The target is the putative sugar kinase YdjH from Planctomycetaceae.

Target sequence: MTEYRYDCLCVGIVVADHACTPITSLPAAGHLQMADRLQLSTGGCAANVAVDLAKLGLRVAIVGRVGDDVFGGFVSESLTAAGVETQYLMETPNTETSGTLIVNVAGEDRRFVHAFGANAVFDGTEVTDELLASAPILYLGGYLLMPGLTAEAVADLFRRAQAAGVKTVLDVAIAPAAELWERIAAVLPHTDLFFPNEDEARLMTGLENARDQAERFRSAGARTVVITRGETGTVLAGDGELIEGGVFPVSFVDGTGSGDAFDAGFVLGMLEGRSNAECLRLGSALGASCVRQIGATAGVFTRPELDAFLREHELPLD

Starting minibinder sequence: MAFTQEEIDKGLFETQNPFQKRKFVKKMLKYYGIDPDSMSKEELDEAAEIFRELAKKGLIEVEE

Predicted structure:
């Protein structure tokens, strides 16, 4: 009876990432440093989750903004090739596609130079009531990194989604900014599932302990909160439920996109009507698969790979 | 060789993605024997308008 056009709407930031392979040191002003490669790829949480869900065989549409430029064309073609529906990837006139320069220095954390570009114009009106009727799940990625997207607009969007029976899933991307708590707290009453990592949660709450972080978000209204903690695992707080998840042991190569992969695996579990514990298992497996290779989506399991992996591995849960 | 109504609806009317639209318009131009490789974005957008008008008048060949 309820046959949806898509399994999930992925809404939010879309970015053209340009990264170097690791260099030995940051060049001094006026000097040239060689890298083995410069690589262009699609980024942004909404785009990465969309690709990961498509790799699982799900019907996914991306709703976002690009410029009418070479990078917008690259992003559109890359997402289409990955099996994502791009008809809702809109041109923003006279504005470039969002971009990030990523400088990898061996032995140091990555450095980022980000331009909002077309994502600055995204204000939530892009998601119509007709679109909300097309899928059972709305994933919003990159909230707090889209300056035109107000807390009031997101709260309204999520209320309309919930009224239509659509589950609301929130992930953030944090730029240096004030008022992080106020901006997130306004949205959480309308959020069915919230996926901050531990660092993001610390910035928003001022709390160090993941259980305390999850409880703070729950008390602000989020139905289910999952704090991801990288190699330390996860903390899930739901209605009458607190679960600490472990990790699957894998060879670590690149952590890029592992949180987005976790989100995708969790969303797969939601679509299949699975328990929160099983959703953690699916999310953790997809996240683990992502870190095995360089790139935000390249290592992420397909559905047959995921099923095969889970037949042979168990996730520690408490 | 002709286009389905679904393809025409999506490629000319429904899509908000300019790259998807232009890709479809290039396919239509090639089908009618017009080489799109030298056309600018503006020329492709103009061709899209013409194809939309023809489609509204029922003058586009439709494959089932």
């Amino acid at each position: 009876m309820t046959e949806y056009r898509y399994d999930c709407l992925c809404v939010g930031i879309v970015v053209a990432d340009h990264a170097c392979t690791p260099i030995t040191s940051l060049p001094a002003a006026g000097h040239l440093q060689m890298a083995d490669r410069l690589q262009l790829s699609t980024g942004g949480c909404a785009a990465n989750v969309a690709v990961d869900l498509a790799k699982l065989g799900l019907r996914v549409a991306i709703v976002g903004r690009v410029g009418d430029d070479v990078f917008g064309g690259f992003v559109s073609e890359s997402l289409t090739a990955a099996g994502v529906e791009t008809q809702y990837l809109m041109e923003t006139p006279n504005t470039e596609t969002s971009g990030t320069l990523i400088v990898n220095v061996a032995g140091e954390d990555r450095r980022f130079v980000h331009a909002f570009g077309a994502n600055a114009v995204f204000d939530g009106t892009e998601v119509t009531d007709e679109l909300l009727a097309s899928a059972p799940i709305l994933y919003l990625g990159g909230y707090l990194l889209m300056p035109g997207l107000t807390a009031e607009a997101v709260a309204d969007l999520f209320r309309r989604a919930q009224a239509a029976g659509v589950k609301t899933v929130l992930d953030v991307a944090i730029a240096p900014a004030a008022e992080l708590w106020e901006r997130i707290a306004a949205v959480l009453p309308h959020t069915d599932l919230f996926f901050p990592n531990e660092d993001e949660a610390r910035l928003m709450t001022g709390l160090e302990n993941a259980r305390d972080q999850a409880e703070r978000f729950r008390s602000a209204g989020a139905r289910t909160v999952v704090i991801t903690r990288g190699e330390t695992g996860t903390v899930l707080a739901g209605d009458g439920e607190l679960i600490e998840g472990g990790v699957f042991p894998v060879s670590f190569v690149d952590g890029t996109g592992s949180g987005d992969a976790f989100d995708a695996g969790f969303v797969l579990g939601m679509l299949e009507g699975r328990s929160n514990a099983e959703c953690l298992r699916l999310g953790s497996a997809l996240g683990a698969s992502c870190v095995r290779q360089i790139g935000a989506t390249a290592g992420v399991f397909t559905r047959p790979e995921l099923d095969a992996f889970l037949r042979e591995h168990e996730l520690p849960l408490d | 060789m002709a286009f389905t109504q679904e393809e025409i609806d999506k490629g000319l009317f429904e899509t908000q993605n300019p790259f998807q639209k232009r890709k479809f318009v290039k396919k239509m131009l090639k089908y009618y024997g017009i080489d799109p490789d030298s056309m600018s974005k503006e020329e492709l957008d103009e061709a899209a308008e013409i194809f939309r008008e023809l489609a509204k008048k029922g003058l586009i060949e439709v494959e089932e």

All structures and binding effects described here are predicted by computation, and none is measured.

## Mutant 1: R22G/K41E

What does R22G/K41E do to the starting binder? Predicted affinity falls sharply. Binder R22 in helix 2 and K41 in helix 3 both form salt bridges with target D68, and the mutant has no reliable bound position. Removing both positive charges and adding a negative one probably suits this acidic site poorly. The starting design remains the current lead.

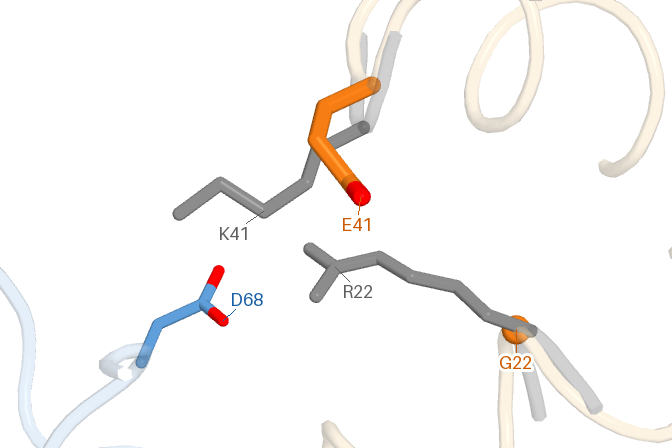
R22G/K41E is overlaid on the starting pose near target D68, with old side chains in gray, new ones in orange and target residues in blue. Only one of the repeated predictions is pictured each time, with dashes for its possible hydrogen bonds; the text goes by what most predictions agree on, which may be fewer bonds.

## Mutant 2: F19H/K23A

How does the binder respond to F19H/K23A in helix 2? Predicted affinity rises. Like the phenylalanine before it, H19 rests against target D68, G72, G73 and S76, but it adds a hydrogen bond to the backbone of target G67. Binder Q20 also gains one to target T86, while position 23 makes no lasting contact in either form. The polar ring may explain the gain, though neither change is tested alone. Both carry forward into the current lead.

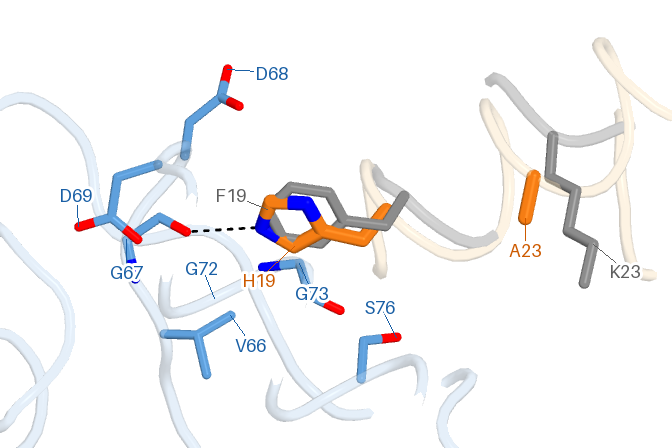
F19H/K23A is shown with target G67, D68, G72, G73 and S76.

## Mutant 3: H19Y

What happens when H19Y puts tyrosine on the binder? The modelled interaction gets much weaker. Y19 hydrogen bonds to the target backbone at both G67 and D69, but no longer lies against target D68. Binder K41 also loses its packing and backbone hydrogen bond there, so the longer side chain may disturb its neighbors. The current lead keeps H19.

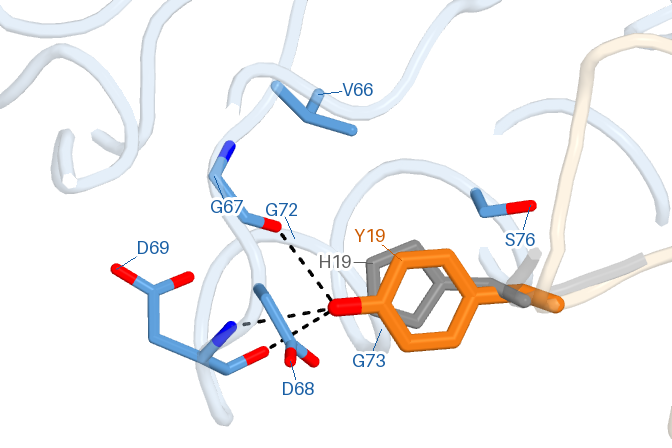
H19Y appears beside target G67, D68, D69, G72, G73 and S76.

## Mutant 4: H19R

And H19R at the same binder position? The predicted effect is strongly negative. Histidine's packing and its bond to target G67 give way to a complex that cannot be modelled with confidence. Despite the acidic target residues nearby, a long, flexible arginine seems a poor substitute for a compact ring.

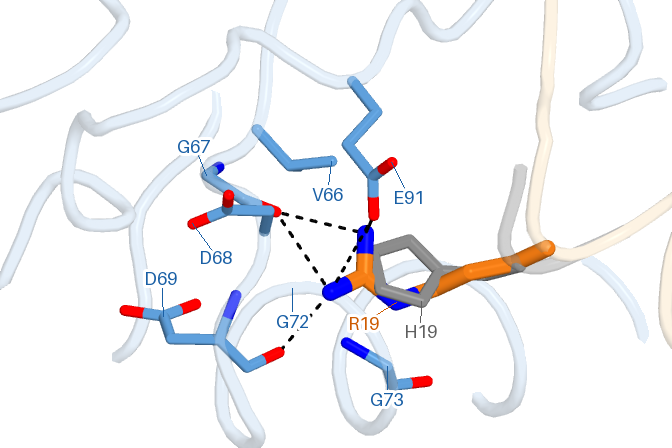
H19R is drawn with target G67, D68, D69, G72, G73 and E91.

## Mutant 5: P18D

What follows from P18D in the binder's helix 2? Predicted affinity is far lower. Proline sits against target E91, and aspartate keeps that contact while bringing two negative charges together. Repulsion is the likely cost. Binder N17 also loses a hydrogen bond to target T86, and a new salt bridge from binder R22 to target E91 does not compensate.

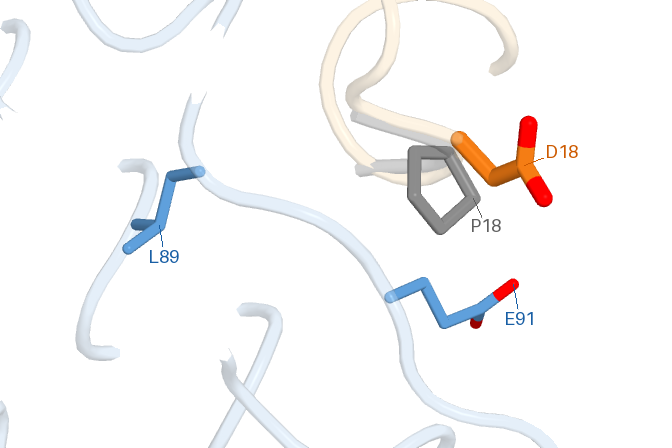
P18D is shown next to target L89 and E91.

## Mutant 6: H19Y/M28I

How does the binder fare with H19Y/M28I? Predicted affinity falls. Y19 again gains a bond to the backbone of target D69 and gives up packing against target D68, while binder position 28, in helix 2, has no steady contact before or after. The drop is smaller than with H19Y alone, for reasons the contacts leave unclear. Neither change is kept.

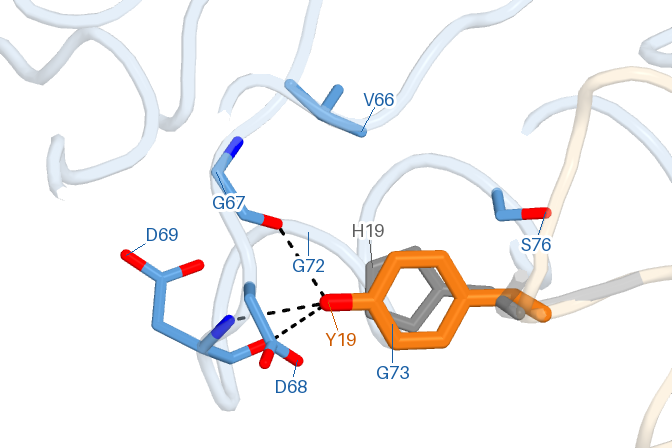
The H19Y change appears with target V66, G67, D68, D69, G72, G73 and S76.

## Mutant 7: T15V/Q16Y

What is the effect of T15V/Q16Y in the loop after the binder's first helix? The modelled interaction gets far weaker. In the current lead, T15 leans on target Q87, while Q16 forms a backbone-to-backbone hydrogen bond with that residue and touches target M90. No dependable pose emerges for the mutant. The loop may not tolerate the extra bulk or lost polarity, but the two changes cannot be judged separately.

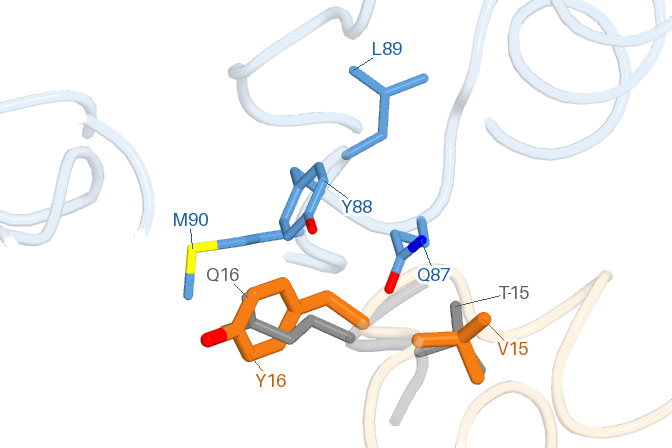
T15V/Q16Y is shown alongside target Q87, Y88, L89 and M90.

## Mutant 8: K41H

Does K41H in the binder's helix 3 make a difference? Yes, predicted affinity is lower. Lysine engages target D68 through a salt bridge, packing and a hydrogen bond to its backbone, whereas histidine offers only a hydrogen bond. Being shorter and mostly uncharged, it probably cannot hold the aspartate as well, and K41 stays.

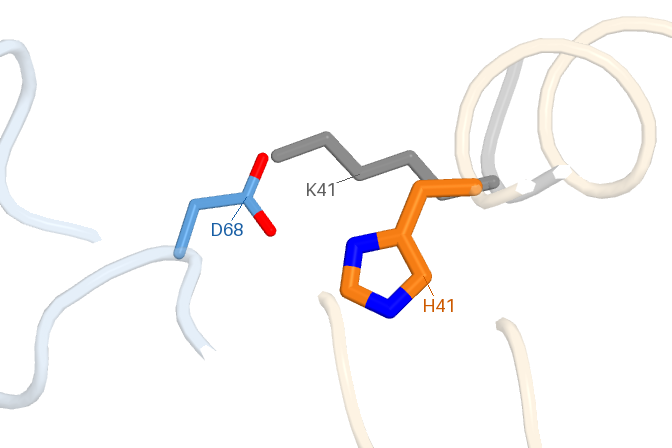
K41H is drawn with target D68.

## Mutant 9: H19W

What does the binder change H19W bring? The predicted effect is negative. Tryptophan covers target G72, G73 and S76 and touches D69 instead of D68, but the hydrogen bond to the backbone of target G67 is gone. A larger ring apparently does not make up for a well-placed polar one.

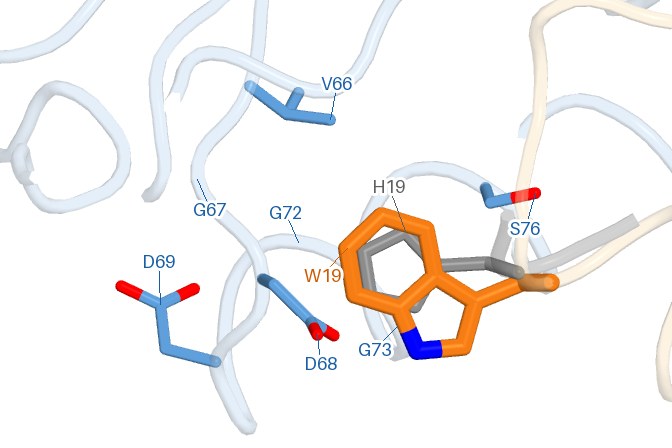
H19W appears with target G67, D68, D69, G72, G73 and S76.

## Mutant 10: E14A/Q16F

Where does E14A/Q16F leave the binder? Predicted affinity falls steeply. E14, in helix 1, only grazes target R5 and Q87, whereas Q16 bonds to the target backbone at Q87 and contacts M90. The mutant cannot be placed reliably on the target. Together with T15V/Q16Y, this suggests that aromatic rings suit position 16 poorly, although neither mutant isolates that change.

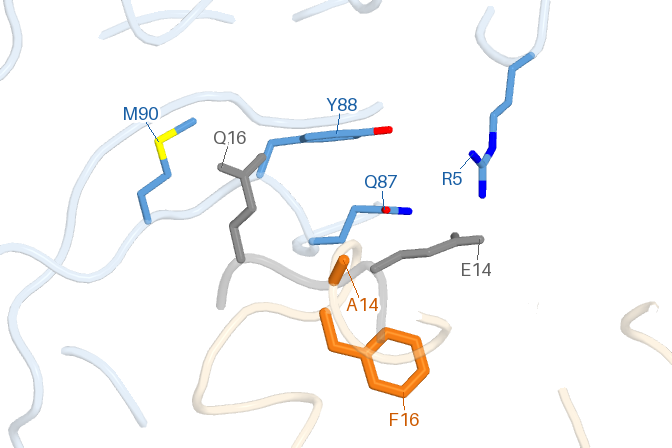
E14A/Q16F is laid onto the current lead's pose near target R5, Q87, Y88 and M90.

## Mutant 11: R22E

What if R22E reverses a charge on the binder? Predicted affinity is much lower. Arginine's salt bridge to target D68 is no longer possible, and no convincing bound arrangement is found. Glutamate is probably repelled by this acidic patch.

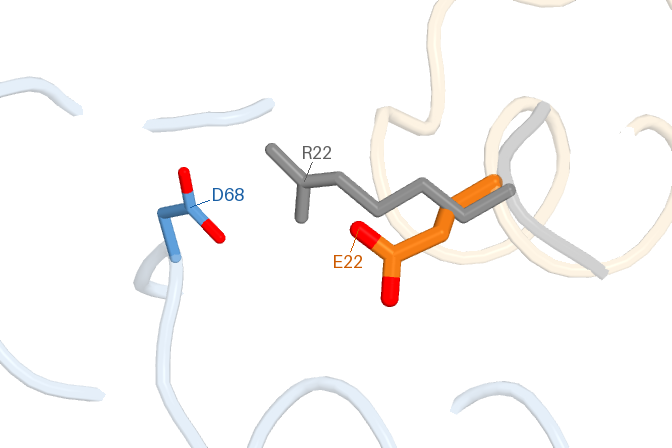
R22E is overlaid on the current lead's pose beside target D68.

## Mutant 12: P18G

How does P18G play out in the binder's helix 2? The modelled interaction gets stronger. Glycine hardly reaches target E91, where proline was packed, but binder Q16 gains a backbone-to-backbone hydrogen bond with that residue. Binder R22 moves its salt bridge from target D68 to E91, and binder K41 loses its packing against D68. Removing the rigid ring may let the neighbors settle around E91. This mutant becomes the current lead.

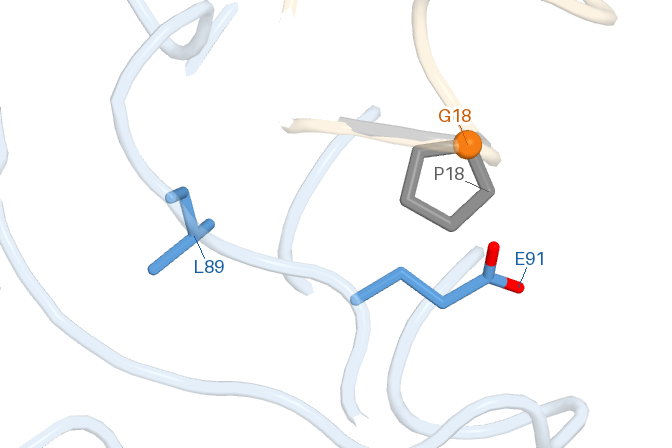
P18G is shown with target L89 and E91.

## Mutant 13: E14L/Q20R

What comes of E14L/Q20R in the binder? The predicted effect is large and negative. Position 14 just brushes target Q87 either way. Q20, in helix 2, hydrogen bonds to target E85 and T86, whereas arginine lies against target S76 and T80 instead. Binder N17 also loses its bond to the backbone of target T86. Disruption of this polar network is the likelier cause, though E14L may contribute.

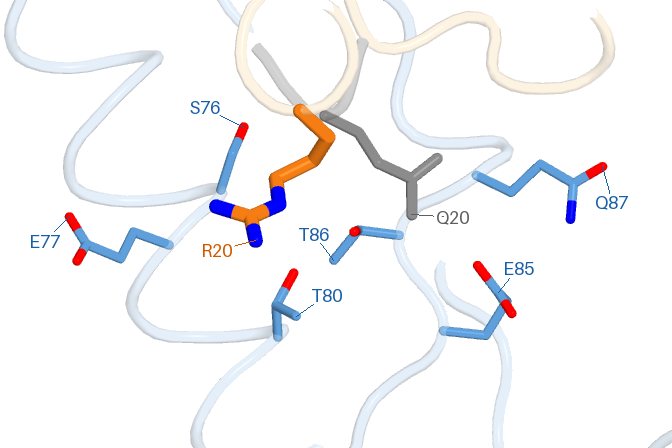
The Q20R change is drawn with target S76, T80, E85, T86 and Q87.

## Mutant 14: M28L

Does the binder change M28L matter? Predicted affinity is essentially unchanged. Neither side chain makes lasting contact with the target. Elsewhere, binder N17 trades a hydrogen bond to target T86 for one to the backbone of L89, and binder H19 leaves target S76, with no clear net effect. The current lead retains M28.

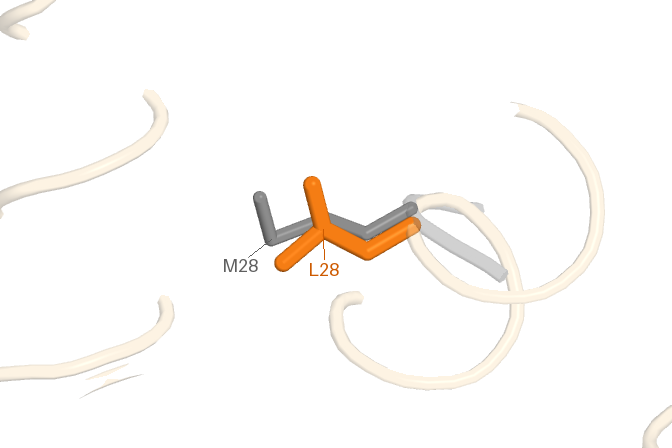
M28L is shown with no target residue close enough to draw.

## Mutant 15: G11N

What about G11N in the binder's helix 1? Predicted affinity is higher. Neither residue steadily touches the target, and the only contact difference is that binder H19 stops packing against target S76, so the contacts do not explain the gain. Replacing a flexible glycine might steady the helix. N11 joins the current lead.

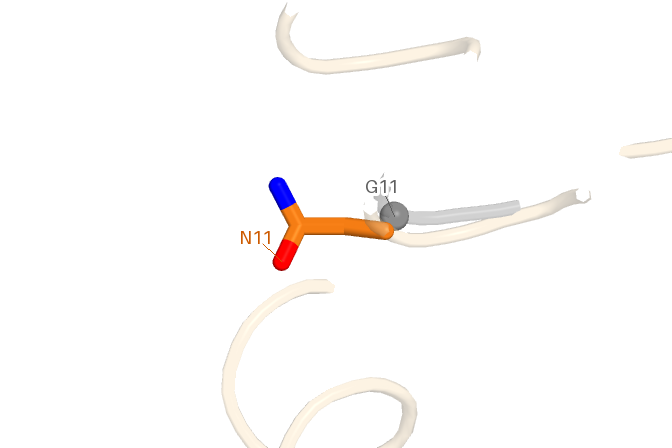
G11N appears with no target residue near enough to include.

## Mutant 16: G18P/M28I

How does a binder with G18P/M28I compare with the current lead? The modelled interaction gets weaker. Proline again sits against target E91, and binder R22 switches its salt bridge from there back to target D68. Position 28 still makes no steady contact. The earlier P18G result points to proline as the probable cause, although a share for M28I cannot be excluded. Both changes are dropped.

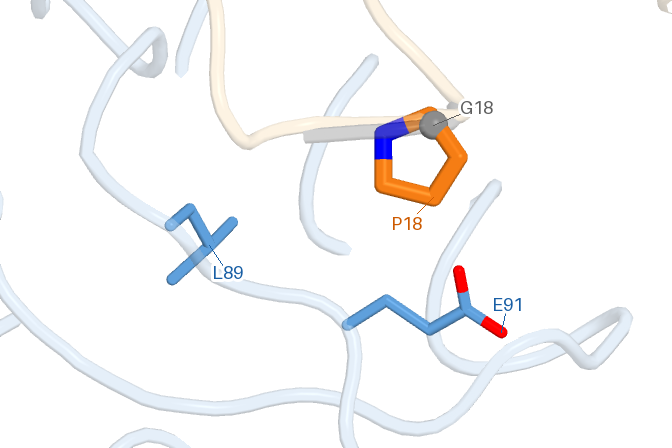
The G18P change is shown beside target L89 and E91.

## What the predictions favor

The best design overall is mutant 15, which carries G11N/P18G/F19H/K23A. Its interface is modelled with confidence, and its predicted affinity is far higher than that of the starting design.

Final sequence: MAFTQEEIDKNLFETQNGHQKRAFVKKMLKYYGIDPDSMSKEELDEAAEIFRELAKKGLIEVEE

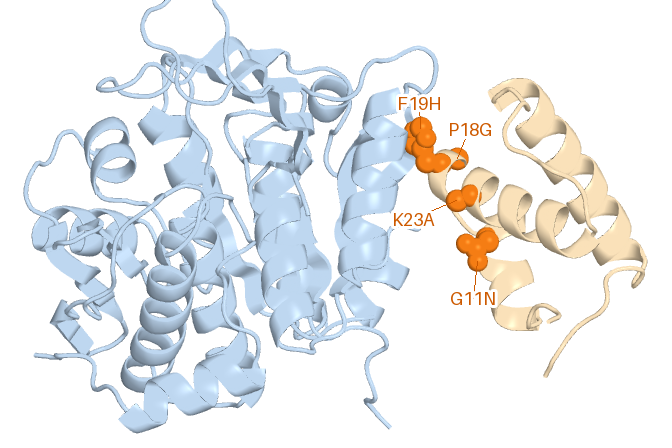
The whole final complex has the target in pale blue and the binder in pale orange, with side chains that differ from the start as orange spheres.

The predictions favor a polar binder surface along target E85 to E91. Binder K10 forms a salt bridge with target E85, binder T15 rests on target Q87, and binder Q16 pairs its backbone with target Q87 and E91. The amides of binder N17 and Q20 supply hydrogen bonds around target S76, E85 and T86.

At binder position 19, the preferred residue is histidine, a compact polar ring that lies against target G72 and G73 and bonds to the target backbone. Long, positive side chains suit binder positions 22 and 41, where they meet target E91 and D68 respectively. Glycine is favored at binder position 18, as is asparagine at position 11, which makes no steady contact.

The binder changes to avoid are acidic residues at 18 or 22, loss of the lysine at 41, and tyrosine, tryptophan or arginine at 19. Aromatic rings at 16 and arginine at 20 also look unfavorable, though those predictions come only from paired changes.